User: The target is the fungal CipC protein.

Target sequence: MSHVSQESHDQVFGTEAHQHKAKWSHELIGGAAAFEAMKAYEDHQAKNGKPDDHALAKEIFAGLAGAAIDRLVETKGLDAIEAAKAKHHAKKQTDSIYNEKFA

Starting nanobody, numbered sequentially along the chain: QVQLQESGGGLVQAGGSLRLSCAASGRTSDIFAMGWFRKAPGKEREFVAAIGMLTGTIYYADSVKGRFAFSRDNAKNTVYLQMNSLKPEDTAVYYCVAMVYVRDDGGRTGFYDYWGQGTQVTVSS

Modelled complex:
């Protein structure tokens, strides 16, 4: 039983991350960060309810996006130039998502 | 959780065309991006083309723009790479790759890359 679970877990987490990092475009990395922020914000609302203050809501979403891009920069192996491009794209996409889905 | 199966590789003369396919199965709703990377002998794996599922935008490496066309069949969770005007430099193993969002698996939420087994493309001069 544990071998099957561990093999499935290793397939998800262990097979590609260290040997063959996929160097996705900075636009895709930025979009991934924005998506992770969207999901984290949905979870925040489910646990805590919708914030009453639009400025607070935007601040929460922006913070989640920043955390996501920092994780993706590290795990996907972006250099400083690509990280800056990904951050710029992520900010544009988080603004769009926020206005479309949560505003 | 996600399985990827490539097909369509082969031997072709320079100037020719091939069409690669990649079918995804398993937890395909968690796929954030899907596309193609390639590995030539003595070179690092390189990005070729992909689609982002959030916006549906397709991205290409500069080396293939205008020659390769990426497409998707949403109903079948399948992506395609139409490779035209092939050059000997395009010779490589082509991998289908998915960027998958994984949640709450022992507290390790984030994006992970899943790779297919690869399909050989050989372009003779």
């Amino acid at each position: 039983m544990s071998h099957v679970s561990q093999e499935s877990h290793d397939q998800v987490f262990g097979t590609e991350a260290h040997q063959h990092k996929a160097k996705w475009s900075h636009e895709l990395i930025g979009g991934a960060a924005a998506f992770e922020a969207m999901k984290a914000y949905e979870d925040h609302q489910a646990k805590n309810g919708k914030p009453d203050d639009h400025a607070l809501a935007k601040e929460i979403f922006a913070g989640l996006a920043g955390a996501a891009i920092d994780r993706l920069v590290e795990t996907k192996g972006l250099d400083a130039i690509e990280a800056a491009k990904a951050k710029h794209h992520a900010k544009k996409q988080t603004d769009s998502i926020y206005n479309e889905k949560f505003a | 959780q996600v399985q990827l199966q490539e097909s369509g590789g082969g031997l072709v003369q320079a100037g020719g065309s091939l069409r690669l396919s990649c079918a995804a199965s398993g937890r395909t709703s968690d796929i954030f991006a899907m596309g193609w990377f390639r590995k030539a002998p003595g070179k690092e794996r390189e990005f070729v083309a992909a689609i982002g599922m959030l916006t549906g935008t397709i991205y290409y490496a500069d080396s293939v723009k205008g020659r390769f066309a990426f497409s998707r069949d949403n109903a079948k969770n399948t992506v395609y790479l139409q490779m035209n005007s092939l050059k000997p430099e395009d010779t490589a193993v082509y991998y289908c790759v998915a960027m998958v969002y994984v949640r709450d698996d022992g507290g390790r939420t984030g994006f992970y890359d899943y790779w297919g087994q690869g399909t050989q493309v050989t372009v003779s001069s």

Expert: All structures and outcomes here come from computation, and none has been measured in an experiment.

User: What does Tyr101Lys do in the binder's CDR3?

Expert: It is expected to hurt. Tyr101 lies against the target's Phe35, Glu36 and Lys39, whereas lysine makes only a salt bridge to Glu36. Other contacts shift, and the binder's Arg103 loses its salt bridge to the target's Asp43. A charge pair appears to be a poor substitute for tyrosine's broad contact.

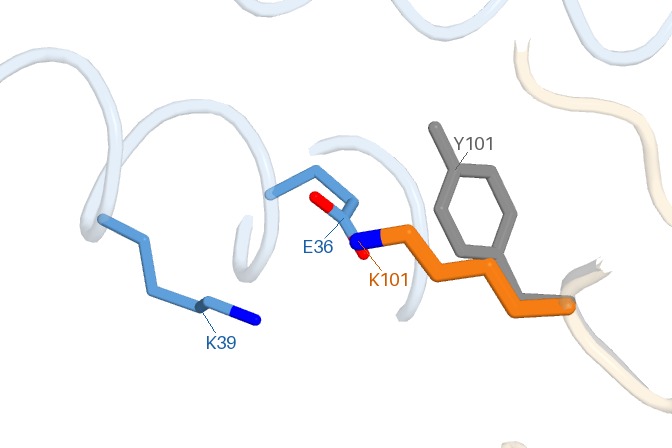
Tyr101Lys near Glu36 and Lys39, with the old binder laid onto the new pose, the old side chain gray, the new one orange and target residues blue. The close-ups each come from a single predicted structure, whose polar contacts are dashed; a bond that most other predictions lack is treated as absent in the text.

User: And Tyr112Phe, in the same loop?

Expert: This mutation is predicted to be tolerated, with no real change. Either ring only grazes the target's Lys76, so the hydroxyl probably contributes little. The starting design remains the baseline.

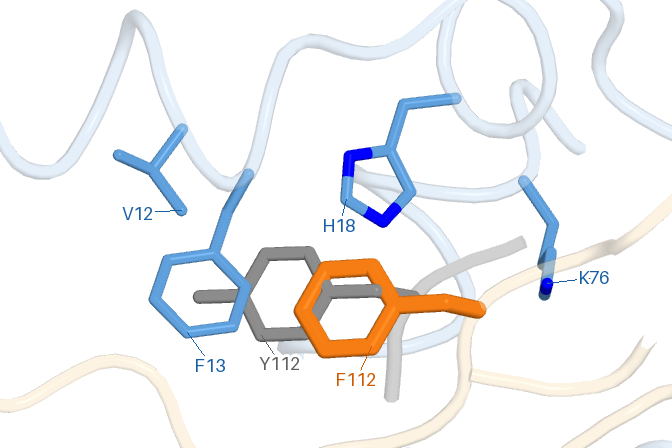
Tyr112Phe with the target's Val12, Phe13, His18 and Lys76.

User: What about Tyr59Trp in CDR2?

Expert: The variant is predicted to bind worse. Tyr59 rests on the target's Glu27 and Leu28, and with tryptophan the binder cannot be placed reliably. The larger ring may fit this spot poorly.

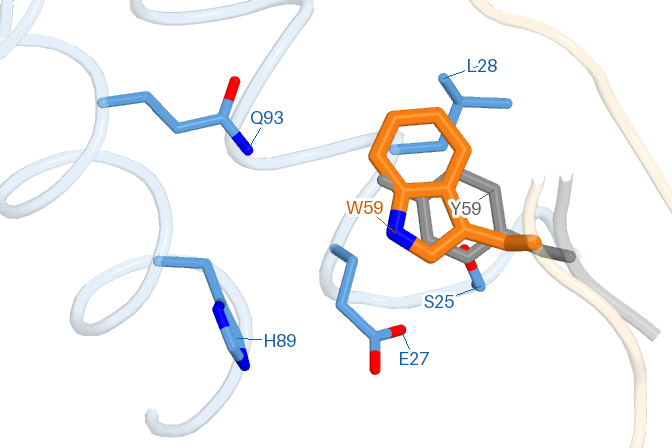
Tyr59Trp with the target's Ser25, Glu27, Leu28, His89 and Gln93.

User: How does Asp113Tyr fare in CDR3?

Expert: It is predicted to be damaging. Asp113 hydrogen-bonds to the target's Trp24 and Ala22 backbone and forms a salt bridge with its Lys76. The variant's pose is uncertain, but a bulky, neutral tyrosine is unlikely to reproduce what one compact carboxylate does here.

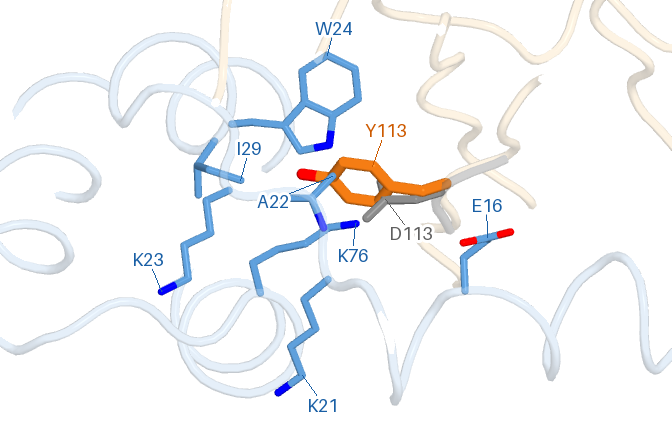
Asp113Tyr laid onto the earlier pose, near the target's Ala22, Trp24 and Lys76.

User: The next step is Thr109Phe + Tyr112Ile, both in CDR3.

Expert: The pair is expected to help, and it becomes the baseline. Thr109 only brushed the target's Glu36, while Phe109 packs against it and makes a backbone hydrogen bond to the target's Arg71. Ile112 trades tyrosine's faint contact with the target's Lys76 for packing on its Ser8, Gln11 and Val12. The binder's Phe47 and Asp104 also reach the target's Leu28 and Phe13, respectively, although its Arg45 loses a hydrogen bond to the target's His20. Broader contact may explain the gain, but this step cannot divide the credit.

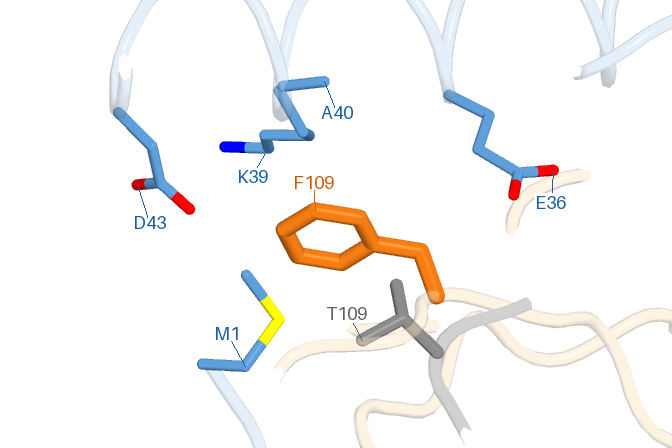
Thr109Phe with the target's Met1, Glu36, Lys39, Ala40 and Asp43.

User: What happens with Ala33Pro + Asp104Glu?

Expert: Predicted binding is far worse. In the baseline, Ala33 in CDR1 touches the target's Trp24, and Asp104 in CDR3 touches its His9 and Phe13. The variant has no dependable pose. Proline could distort the backbone beside Trp24, though the longer acid may also be responsible.

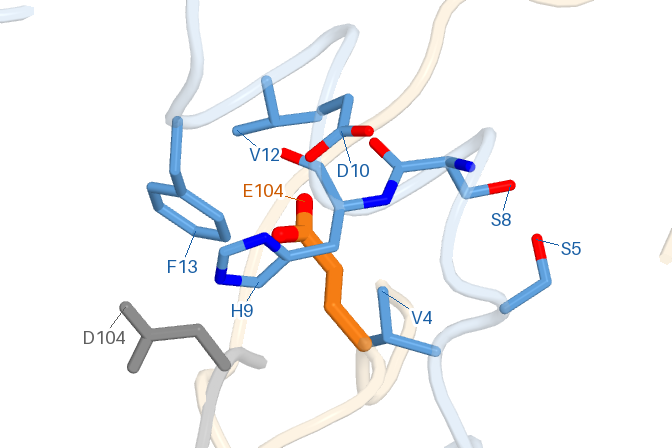
Asp104Glu laid onto the earlier pose, near the target's Ser8, His9 and Phe13.

User: And Asp30Asn + Phe109Tyr?

Expert: These are predicted to be tolerated, performing about like the baseline, which stays. Asp30 in CDR1 only skimmed the target's Ser2, and asparagine keeps no consistent contact. Tyr109 packs on the target's Glu36, Ala40 and Asp43 and hydrogen-bonds to Asp43, but the backbone bond to Arg71 is gone. The gains and losses may cancel.

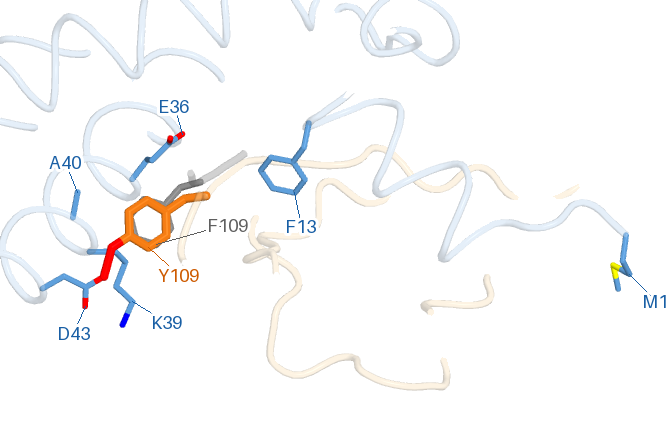
Phe109Tyr near the target's Glu36, Lys39, Ala40 and Asp43.

User: What does Tyr101Phe do?

Expert: It is expected to hurt a great deal. The ring keeps the target's Lys39 but moves from its Phe35 to Glu36, and the binder's Phe47 loses contact with the target's Trp24. These modest shifts do not explain so large a drop. Since only the hydroxyl is removed, it presumably helps seat the ring.

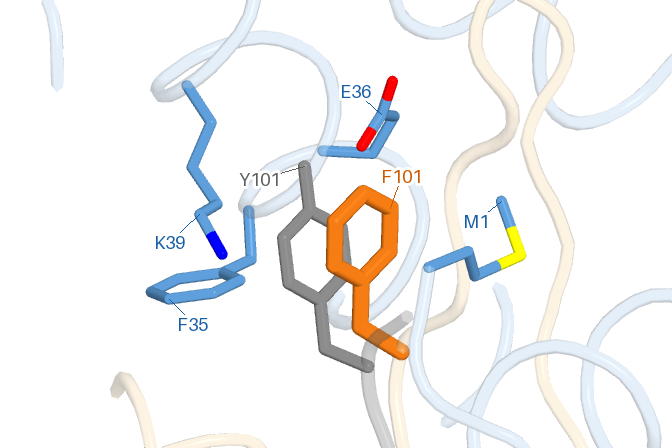
Tyr101Phe with the target's Met1, Phe35, Glu36 and Lys39.

User: What about Arg108Leu + Phe109Gln in CDR3?

Expert: Together they are predicted to be very damaging. Arg108 lay against the target's Phe13, while Phe109 engaged its Glu36 and Arg71. No trustworthy pose emerges afterward, so the new contacts are unknown and neither mutation can be singled out.

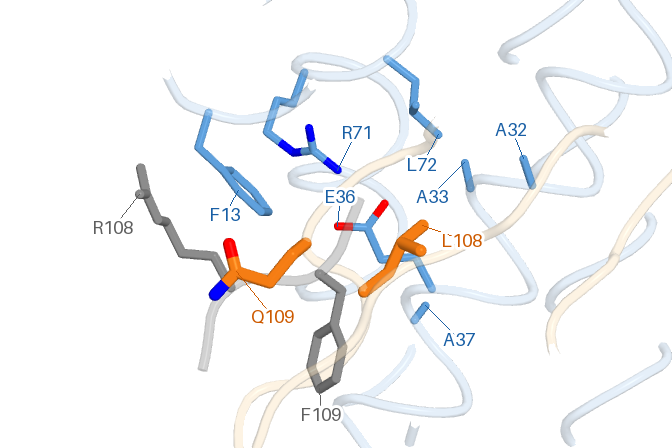
Arg108Leu + Phe109Gln laid onto the earlier pose, near the target's Phe13, Glu36, Arg71 and Leu72.

User: How about Tyr101Trp + Asp104Phe?

Expert: This variant is predicted to bind much worse. Tyr101 covered the target's Phe35 and Lys39, and Asp104 met its His9 and Phe13. With larger rings at both positions, the binder's placement is unresolved. The result fits a preference for tyrosine at 101, although Phe104 could contribute to the loss.

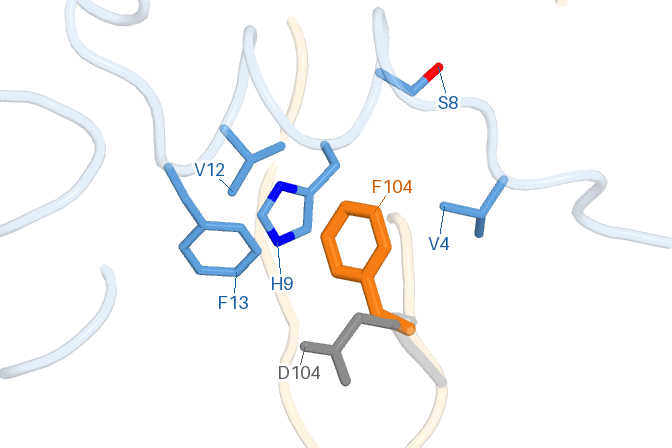
Asp104Phe with the target's Val4, Ser8, His9, Val12 and Phe13.

User: The next step is Arg27Phe + Phe109Leu.

Expert: The combination is expected to make little difference, so the baseline holds. In CDR1, Phe27 retains arginine's contact with the target's Ser2 but drops the packing and backbone hydrogen bond at His3. Leu109 leaves the target's Glu36 and Arg71 for its Met1. Meanwhile, the binder's Val102 takes over the target's Phe13 from Asp104 and Arg108. Contacts near the target's N-terminus seem easily exchanged.

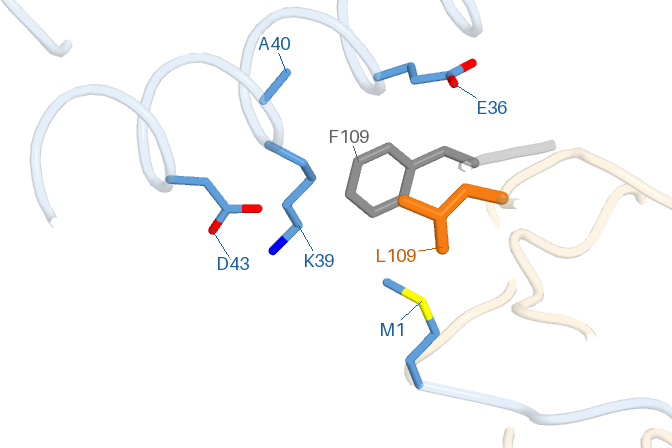
Phe109Leu with the target's Met1, Glu36, Lys39, Ala40 and Asp43.

User: And Phe109Gly on its own?

Expert: It is predicted to be tolerated, with essentially the same result, and the baseline keeps Phe109. Glycine gives up the packing on the target's Glu36 and the bond to its Arg71, only grazing Phe13 and Glu36. The ring therefore looks dispensable. That hints that Ile112 mattered more in the earlier pair, though it is not tested alone.

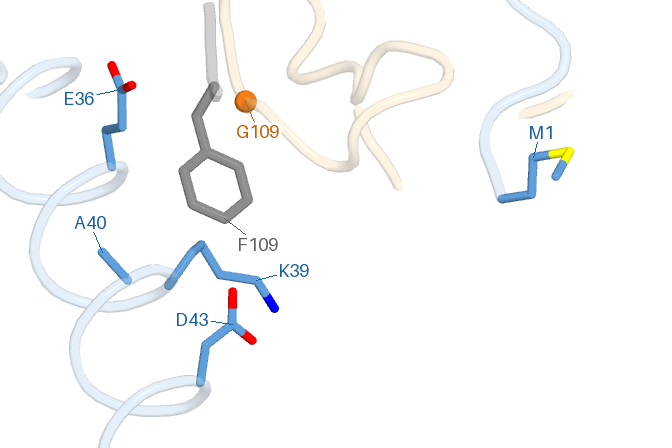
Phe109Gly with the target's Met1, Glu36, Lys39, Ala40 and Asp43.

User: What does Phe111Val do, two residues along?

Expert: It is expected to hurt severely. Phe111 sits against a hydrophobic patch formed by the target's Ala32, Phe35 and Leu72. Valine yields no reliable pose. It is also nonpolar, so this site probably needs the reach and shape of the phenyl ring.

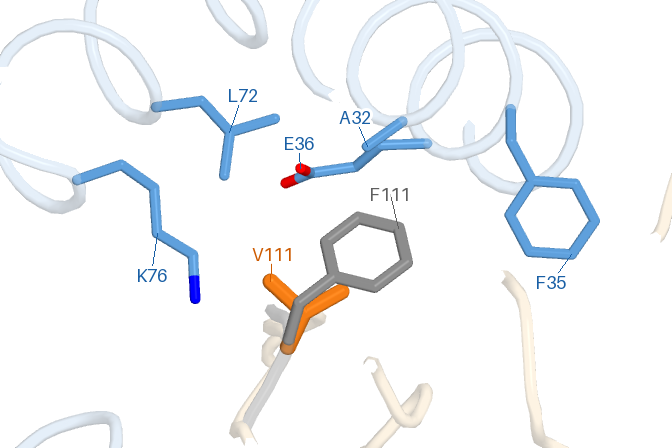
Phe111Val laid onto the earlier pose, near the target's Ala32, Phe35 and Leu72.

User: What about Phe32Tyr in CDR1?

Expert: The variant is predicted to bind better and becomes the baseline. The ring still packs on the target's Gly31, Ala32 and Phe35, and tyrosine adds hydrogen bonds to the backbone of its Leu28 and Ala32. The binder's Leu54 also gains contact with the target's Ala34 and Met38. The likely benefit is a polar anchor added while the ring's packing is preserved.

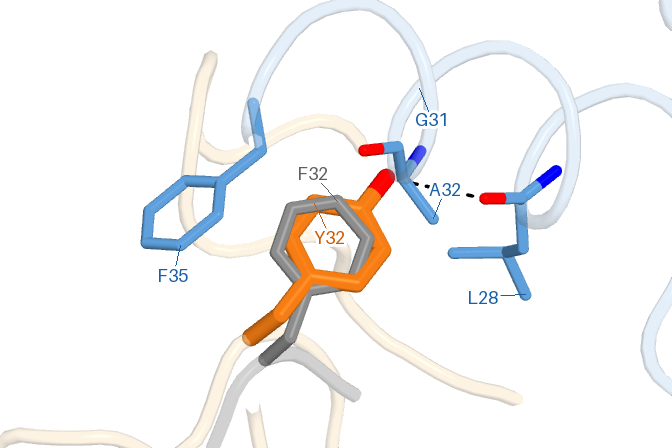
Phe32Tyr with the target's Leu28, Gly31, Ala32 and Phe35.

User: And Gly110Asp in CDR3?

Expert: This mutation is predicted to be advantageous, and it is carried into the baseline. Gly110 lightly touched the target's Val12 and Phe13, and Asp110 only skims its Thr75. The binder's Arg45 gains packing on the target's His20, while the binder's residues 102, 104 and 108 lose contacts at the target's Val12 and Phe13. The contacts do not explain the gain. Replacing a flexible glycine might steady the loop.

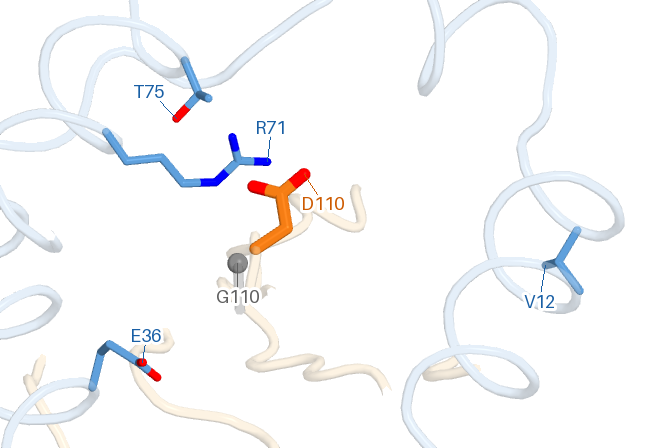
Gly110Asp with the target's Val12, Glu36, Arg71 and Thr75.

User: What happens with Tyr32Glu + Ala98Gly?

Expert: The pair is predicted to be highly damaging. Tyr32 supplied packing and backbone hydrogen bonds along the target's helix from Leu28 to Phe35, while Ala98 in CDR3 hardly met the target's Trp24. The new pose is uncertain. Putting a charge on a nonpolar surface is a plausible cause, but glycine could also loosen the base of CDR3.

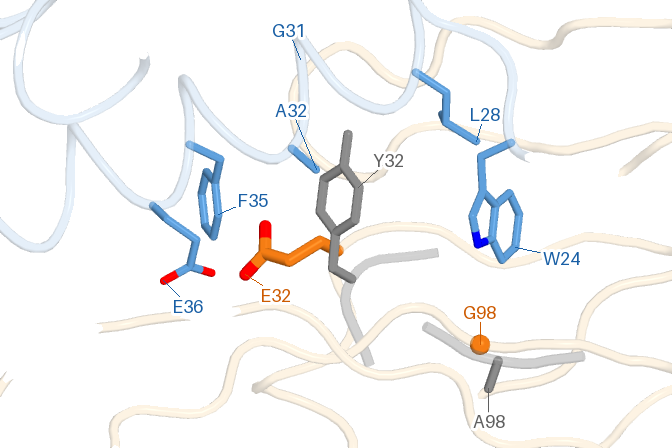
Tyr32Glu + Ala98Gly near the target's Trp24, Leu28, Gly31, Ala32 and Phe35.

User: How does Met99Val + Phe111Trp fare in CDR3?

Expert: It is predicted to bind far worse, and in a different pose. Met99 packed on the target's Trp24, and Phe111 on its Ala32, Phe35 and Leu72, with a backbone hydrogen bond to Lys76. Val99 now meets the target's Ile60, and Trp111 its Tyr41, His44, Pro51, Ile60 and Leu64. Either mutation, or both, may spoil the original fit, and the new contacts do not compensate.

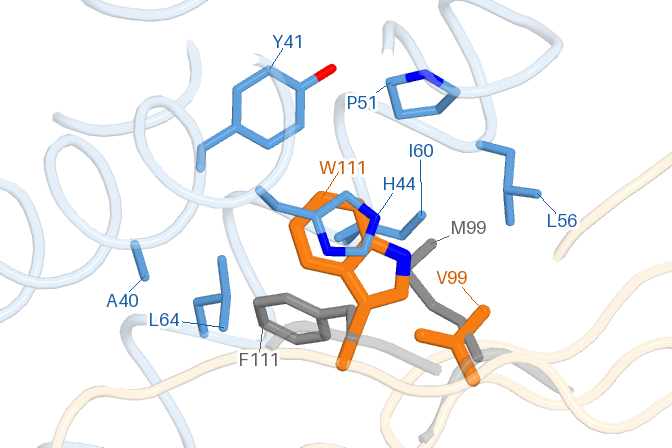
Met99Val + Phe111Trp, with the old binder laid onto the new pose, near the target's Tyr41, His44, Pro51, Ile60 and Leu64.

User: And Met99Ile + Asp104Leu?

Expert: These are expected to hurt badly. In the baseline, Met99 contacts the target's Trp24 and Asp104 its His3, but the variant cannot be positioned with confidence. Branched isoleucine may fit beside Trp24 less well than flexible methionine, though Leu104 clouds that reading.

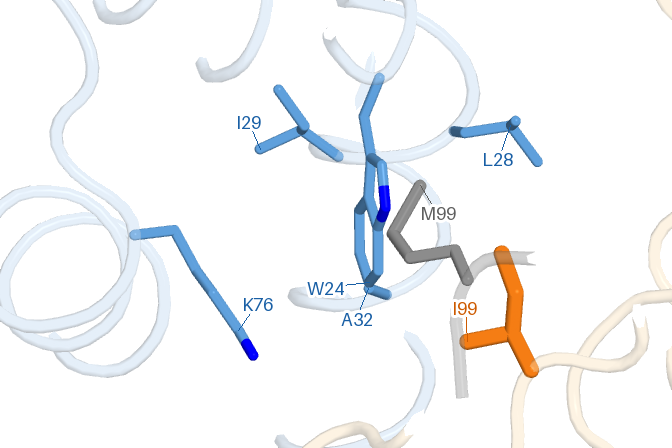
Met99Ile with the target's Trp24, Leu28, Ile29, Ala32 and Lys76.

User: What about Tyr59His + Met99Ile?

Expert: The prediction is for much worse binding, without a dependable pose. The mutations replace the tyrosine on the target's Glu27 and Leu28 and the methionine on its Trp24. Histidine is smaller and more polar, so it may cover Leu28 poorly. Every variant with a branched residue at 99 fares badly, but each carries a second mutation.

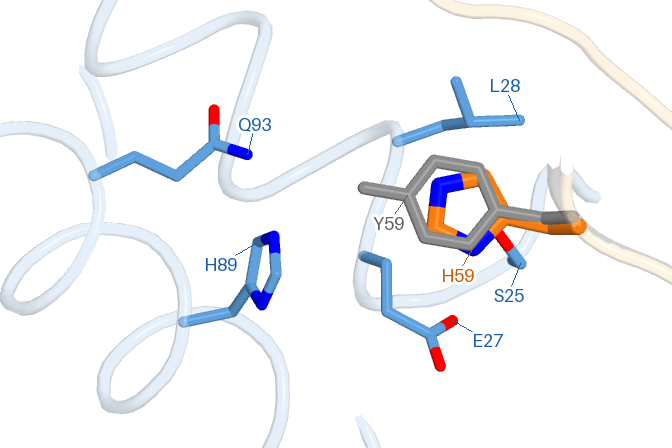
Tyr59His laid onto the earlier pose, near the target's Ser25, Glu27 and Leu28.

User: Which design is best overall?

Expert: The one carrying Phe32Tyr + Thr109Phe + Gly110Asp + Tyr112Ile. It is predicted to bind far better than the starting nanobody, with a confidently modelled interface.

Final sequence: QVQLQESGGGLVQAGGSLRLSCAASGRTSDIYAMGWFRKAPGKEREFVAAIGMLTGTIYYADSVKGRFAFSRDNAKNTVYLQMNSLKPEDTAVYYCVAMVYVRDDGGRFDFIDYWGQGTQVTVSS

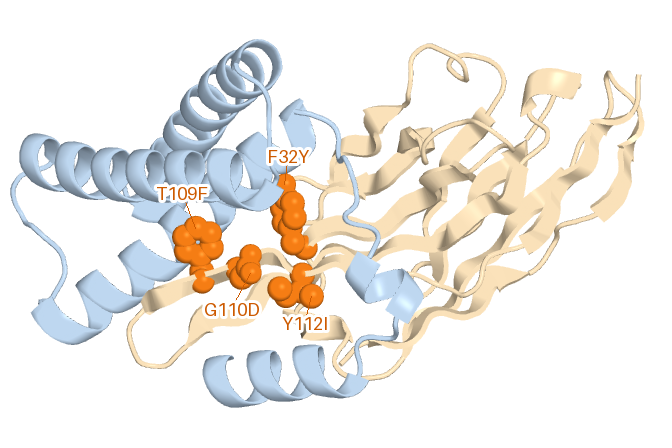
The final complex, with the target pale blue, the binder pale orange and the side chains that differ from the start as orange spheres.

User: What does this target want from a binder?

Expert: The predictions favor closely fitted aromatic rings on the target's helical surface from Leu28 to Lys39. On the binder, that means tyrosine at 32 for packing and backbone hydrogen bonds, tyrosine at 59 against the target's Leu28, and phenylalanine at 111 against its Ala32, Phe35 and Leu72. Position 101 favors tyrosine, which in the final model also hydrogen-bonds to the target's Glu36.

The target's Trp24 is the other focus. The binder's Ala33, Phe37, Ala50, Val97 and Met99 surround it with nonpolar side chains, and its Asp113 links that ring to the target's Ala22 and Lys76 through polar contacts. The predictions also favor aspartate over glycine at binder position 110 and, less certainly, isoleucine at 112, while 109 accepts very different side chains.

They argue against replacing Tyr101 even with phenylalanine, shrinking Phe111, enlarging Tyr59 or swapping Asp113 for a bulky neutral ring. Paired mutations suggest further caution about a charge at binder position 32, proline at 33, branched residues at 99 and replacing Asp104.